# Designing a minibinder for a C25 family cysteine peptidase

The target is a C25 family cysteine peptidase from Mycobacteriaceae.

Target sequence: MGEYVGICPRDDGHSRIASDWYTRLSDRLKRSGHIEKYYLSDKRGADYSTIRIALAEVGPGLVLYFGHGTADAWTVQGKAVTHSSDAAVAKGKAVVSVACKTGRNLGPDAVNGGVVAWLGFTIPVPTIAPHGRLDPLGDAIVDGIAQLGNGGSMADARAALEAELRALSDEYRSGGRFSHHPNAVIGFWACGWLADNVSLAGATAWRPL

Starting binder sequence: MSFFEGMSEEELDEEFRRLVAALRADGYDVSEEGLREHAKENGVTFDEDDEEPMDEFAKYFDKWLQKRRKKYKERQNK

Modelled complex:
Amino acid sequence: MGEYVGICPRDDGHSRIASDWYTRLSDRLKRSGHIEKYYLSDKRGADYSTIRIALAEVGPGLVLYFGHGTADAWTVQGKAVTHSSDAAVAKGKAVVSVACKTGRNLGPDAVNGGVVAWLGFTIPVPTIAPHGRLDPLGDAIVDGIAQLGNGGSMADARAALEAELRALSDEYRSGGRFSHHPNAVIGFWACGWLADNVSLAGATAWRPL
Amino acid sequence: MSFFEGMSEEELDEEFRRLVAALRADGYDVSEEGLREHAKENGVTFDEDDEEPMDEFAKYFDKWLQKRRKKYKERQNK
């Protein structure tokens, strides 16, 4: 049984979709017996001060951020709410950042400042419109990260995330489940490129939950 | 980071022909602008402030289109 913090600004359509992915992931973590210690959103303190207080909370070993980012920051409505220069506020915790580009600088800088491990992406994270009731991109992301809830290490989650995204990419190719969707070629590329750019910094064998 | 550099010429040809067919079927130009419009209309989006992904995709698509145009011109010279 482990404790985690969820941060989902939901500050536009893109980040609201990402927040829905977090909700599905969090529901699975709760069913596995883990505790959502804090949930910060557009209605509950996804701002600079409140995020920093939540990240400093003794107890939760895992931070899950689903929202906007740059190479150097998590952003809310275009404004940095964490930055490479002060990313160590989550010292002693593992971070999963489903946000654009934070694996480039923010993650490595946070780890150099005492964050245990940072799982994220080095490129922008797309959204792909659901296929009816199916949200294949969301499923791939959630299924990969959910390994942390099954006793997995950060490395296990990285590997599962890469594998889920690459398998989805293949489903958009000729003969795959989604080969006939209007966005098939773009889906093939976007998911494969994302899989190639999953990044993990820090203590890869760490089990945060 | 170049996703397409790991693909064979045959694989690239297969995928980009499928893309051309999709653009034409939906009435978009076979061009960077048409590609971007098609992606957005079919629900693949990136953050508005981040054009990098589509720039990378369009670069490889444009390179492939130029290669095919060159082959066509070579055949016309015979």

All structures and binding outcomes here are computed predictions, not measurements.

## The N-terminal loop and third helix

What is the predicted effect of Phe3Tyr on binding? Binding is reduced. The binder's Phe3 rests against the target's Phe188, Trp189, Gly192 and Trp193. Tyrosine hydrogen-bonds to the target's Ser169 and Asp170 but leaves both tryptophans, and the binder's Glu15 loses its salt bridge to target Arg173. These losses may outweigh the gains, and the starting design stays.

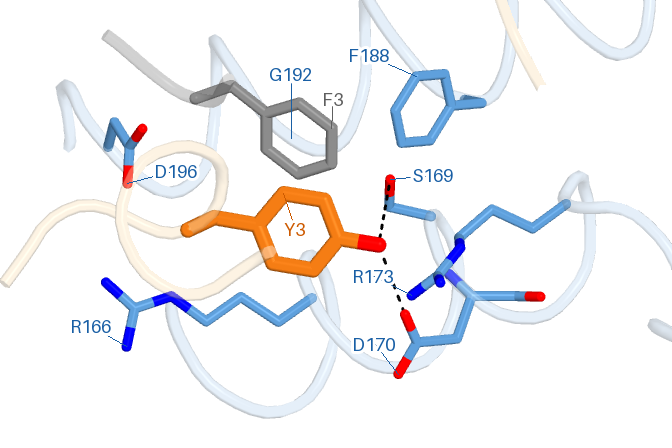
Phe3Tyr near target Ser169, Asp170 and Phe188, with the old side chain gray, the new one orange and target residues blue. The close-ups each come from a single predicted structure, whose polar contacts are dashed; the text goes by what most predictions agree on, which may be fewer bonds.

Is Tyr60Ala predicted to outperform the starting design? Yes, and it is carried forward. The binder's Tyr60 makes no steady contact, whereas alanine packs against the target's Trp189 and Trp193. The pose shifts, moving binder Phe3 from those tryptophans to target Arg166 and Ser169. The small side chain probably lets the third helix settle closer.

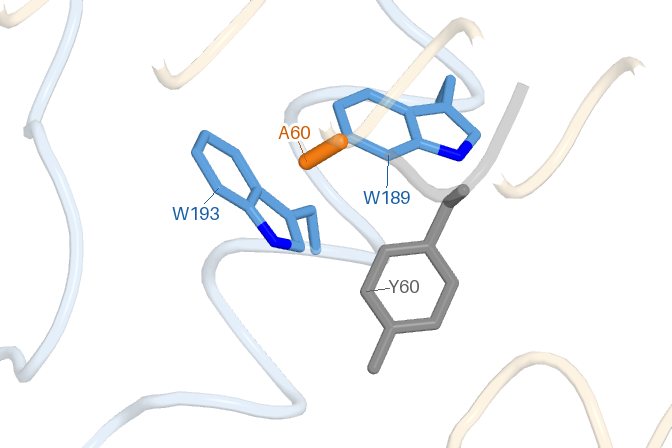
Tyr60Ala beside target Trp189 and Trp193.

## The helices and the acidic stretch

What happens when the best design so far carries Glu15Tyr + Phe57Val? Predicted binding deteriorates sharply, with no reliable pose, and the pair is dropped. The binder's Glu15 had hydrogen-bonded to target Ser174 and leaned on Arg173 and Phe188, while binder Phe57 covered target Trp189, Ala190 and Trp193. Either change could be responsible.

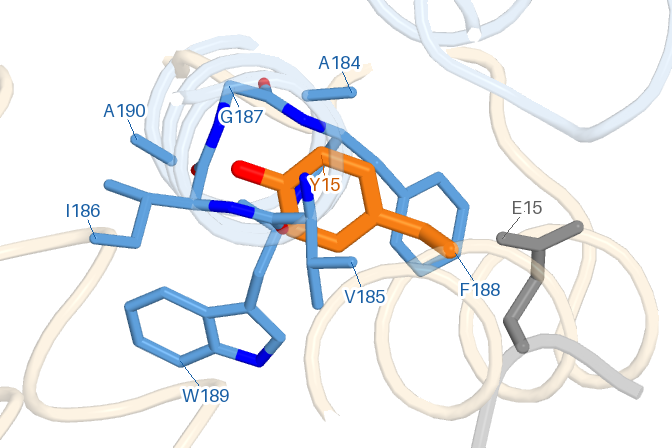
Glu15Tyr laid onto the earlier pose, near target Val185, Phe188 and Trp189.

Does Glu52Asp raise, lower or preserve predicted binding? It lowers it greatly and is not kept. The binder's Glu52 forms a salt bridge with target Lys101, while the shorter aspartate holds no steady contact. Other contacts rearrange too, so the lost bridge may not explain the drop.

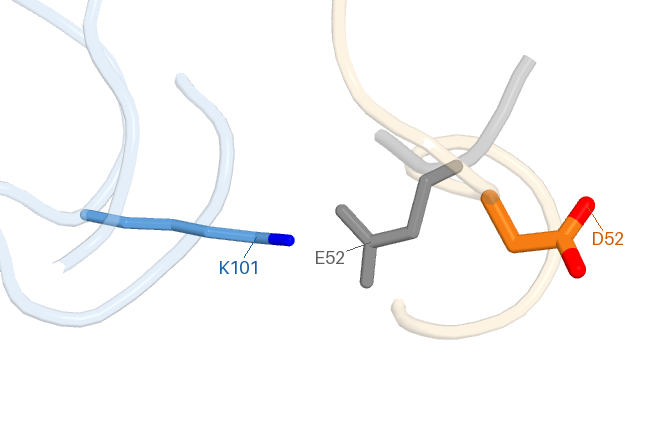
Glu52Asp with target Lys101.

What does Glu15Ile do to modelled binding? It weakens it severely, leaving no dependable pose, so the binder keeps Glu15. Isoleucine cannot form side-chain hydrogen bonds to target Ser174. Both replacements at this position remove a flexible acid, which may suit the polar surroundings of target Arg173.

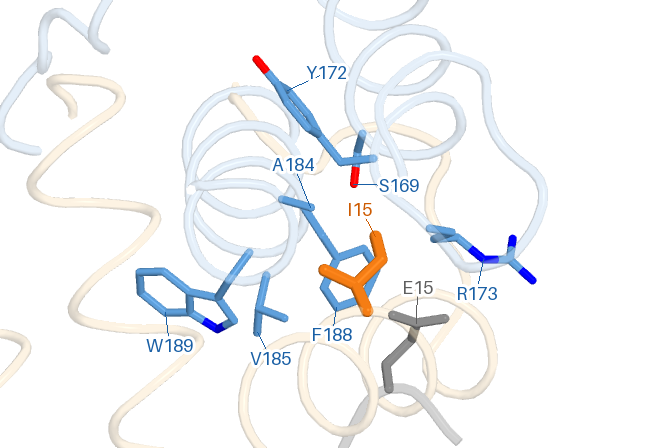
Glu15Ile laid onto the earlier pose, near target Tyr172, Arg173 and Phe188.

Is Leu19Tyr expected to beat the best design so far? No, it falls far behind, with no convincing placement. The binder's Leu19, which stays, makes a hydrophobic contact with target Val185. A larger ring with a polar tip may not fit there.

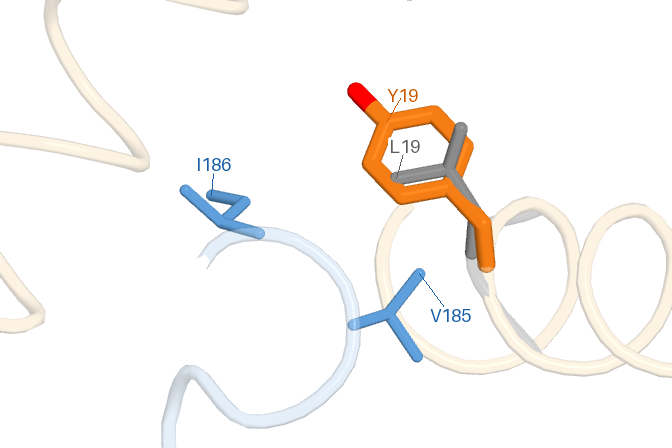
Leu19Tyr near target Val185 and Ile186.

## The loops and neighboring helices

What happens with Phe3Tyr + Asp49Glu? Predicted binding improves, and both join Ala60 in the best design so far. The binder's Phe3 already lies against target Arg166, Ser169 and Asp170. Tyrosine keeps those contacts, adds hydrogen bonds to Ser169 and Asp170, and reaches Phe188. Binder position 49 has no steady contact before or after. Tyrosine may help now because position 3 has no tryptophan contacts left to lose, but the two substitutions cannot be credited separately.

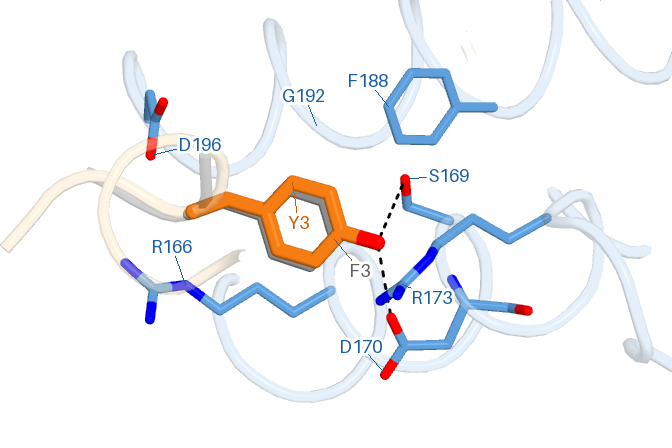
Phe3Tyr among target Arg166, Ser169, Asp170 and Phe188.

Does Met1Leu + Phe61Tyr raise, lower or preserve computed binding? It lowers it substantially, and neither is kept. On the binder, position 1 trades a backbone hydrogen bond to target Arg166 for a glancing touch on Trp193, and position 61 leaves target Ile186 and Trp189. The pose shifts, pulling binder Tyr3 off target Ser169. This step cannot apportion the loss.

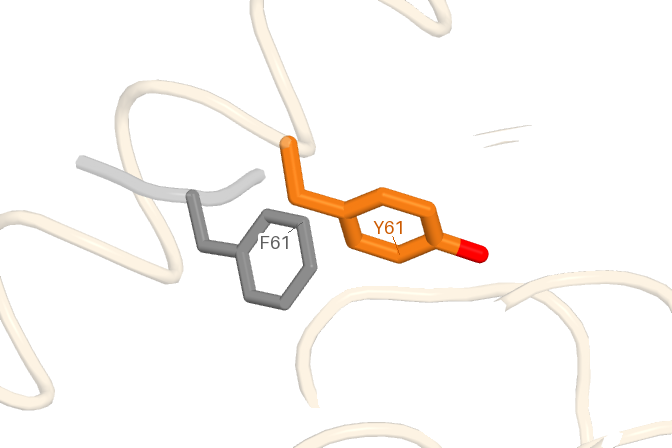
Phe61Tyr, with no target residue close enough to draw.

What is the predicted consequence of Glu52Arg? Binding is essentially unaltered, and glutamate stays. By now the binder's Glu52 only grazes target Lys101, and arginine makes no steady contact. Tolerance of the reversed charge suggests that a salt bridge here is dispensable.

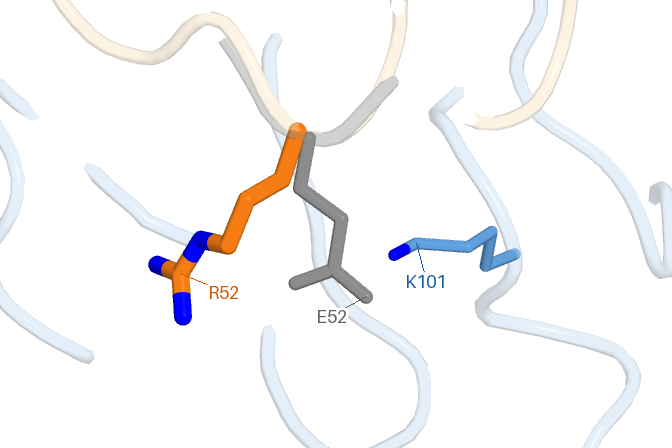
Glu52Arg with target Lys101.

Is His38Phe + Thr45Leu predicted to outperform the best design so far? No, it does much worse and is set aside. Binder position 38 touches target Ile186 either way. Leu45 keeps the backbone pairing with target Thr127 but loses threonine's side-chain hydrogen bond to it and a backbone bond to target His14. Binder Glu48 also leaves target Asp12. A loosened loop is plausible, though neither substitution is tested alone.

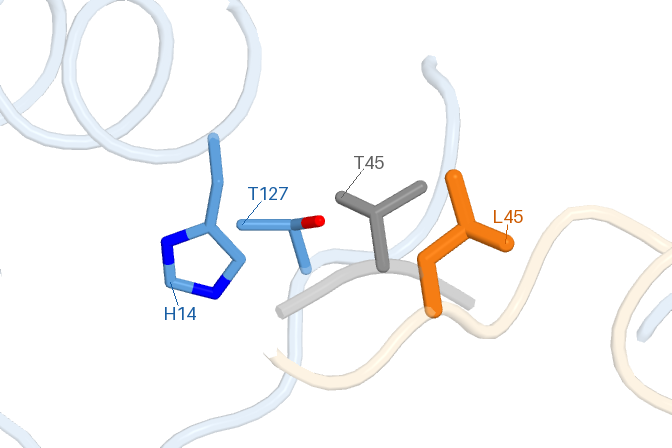
Thr45Leu beside target His14 and Thr127.

## The aromatic contacts

What happens when the binder carries Phe61Gln? Predicted binding deteriorates steeply and no trustworthy pose emerges, so Phe61 stays. Its ring lies against the target's Ile186 and Trp189, a nonpolar patch that a polar amide probably covers poorly.

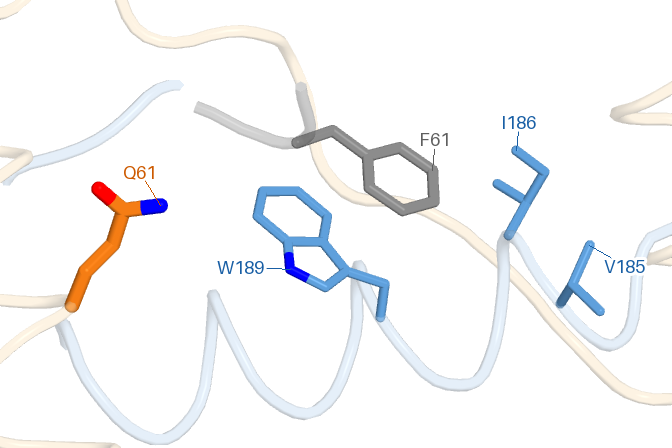
Phe61Gln laid onto the earlier pose, near target Val185, Ile186 and Trp189.

Does Tyr3Val + Phe46Val raise, lower or preserve expected binding? It lowers it drastically, without a credible pose, and is discarded. Valine lacks the reach and hydroxyl that binder Tyr3 uses at target Ser169 and Asp170. It also offers less surface than binder Phe46 lays on target Pro124, Val125 and Pro126. Either loss could matter.

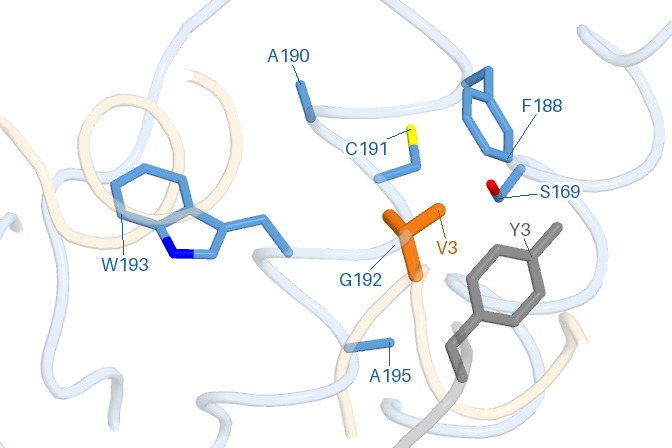
Tyr3Val laid onto the earlier pose, near target Ser169, Phe188 and Gly192.

What does Phe61Tyr alone do to modelled binding? It reduces it heavily and is not adopted. The binder's ring loses target Ile186 and Trp189, so this substitution could by itself account for the earlier drop with Met1Leu. Together with the glutamine result, this suggests that the site disfavors polar groups.

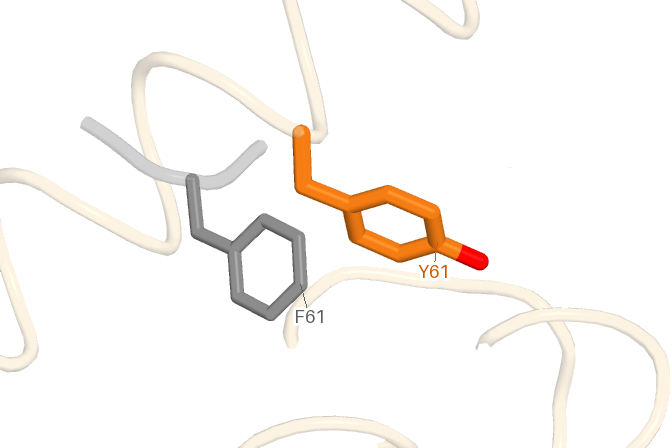
Phe61Tyr, with no target residue within drawing range.

## The region around the start of the third helix

Is Glu49Asn + Glu56Trp predicted to surpass the best design so far? No, it is far weaker and is dropped. Binder position 49 still has no steady contact. Binder Glu56 forms salt bridges with target Lys101 and Arg104 and touches Pro124, all of which tryptophan loses. That is the likelier cause, although the step does not isolate it.

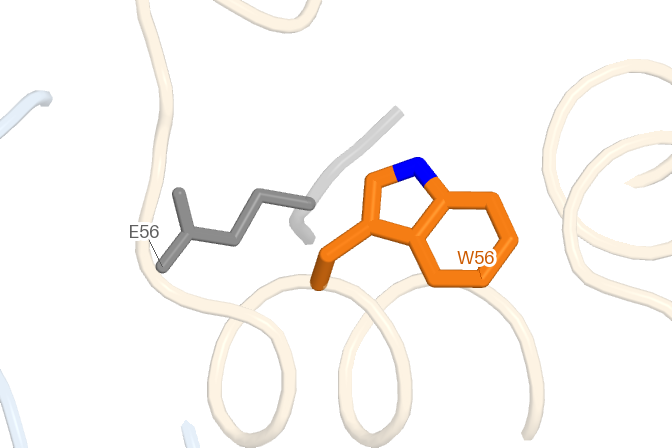
Glu56Trp, with no target residue near enough to show.

What happens with Glu52Leu? Predicted binding deteriorates markedly, with no reliable pose, so glutamate remains. The binder's Glu52 scarcely meets target Lys101, so contacts do not explain this. Since arginine is tolerated and aspartate is not, a long, polar side chain may help support the helix.

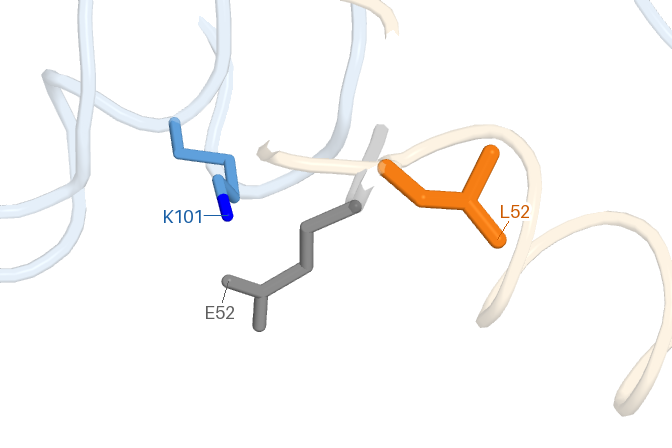
Glu52Leu laid onto the earlier pose, with target Lys101.

## What the target wants from a binder

The best design overall carries Phe3Tyr + Asp49Glu + Tyr60Ala. It is predicted to bind far better than the starting design, with a confidently modelled interface.

Final binder sequence: MSYFEGMSEEELDEEFRRLVAALRADGYDVSEEGLREHAKENGVTFDEEDEEPMDEFAKAFDKWLQKRRKKYKERQNK

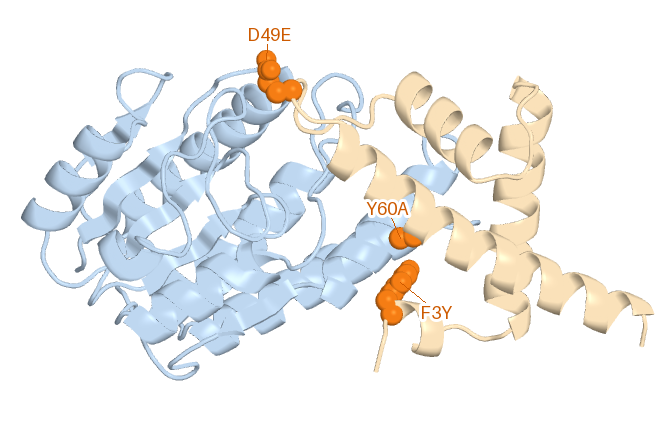
The final complex, with the target pale blue, the binder pale orange and the changed side chains as orange spheres.

The predictions favor close, nonpolar cover of the target's Val185, Ile186, Trp189 and Trp193, supplied by binder Leu19, Phe57, Phe61 and a small residue at 60. They favor glutamate at binder position 15, and tyrosine at 3 when accompanied by Ala60 and Glu49.

With less certainty, since these positions change only in pairs, they favor keeping binder Thr45 hydrogen-bonded to target Thr127, Phe46 against target Pro124 to Pro126, and Glu56 facing target Lys101 and Arg104. They argue against polar groups at binder position 61, tyrosine at 19, isoleucine at 15, and aspartate or leucine at 52.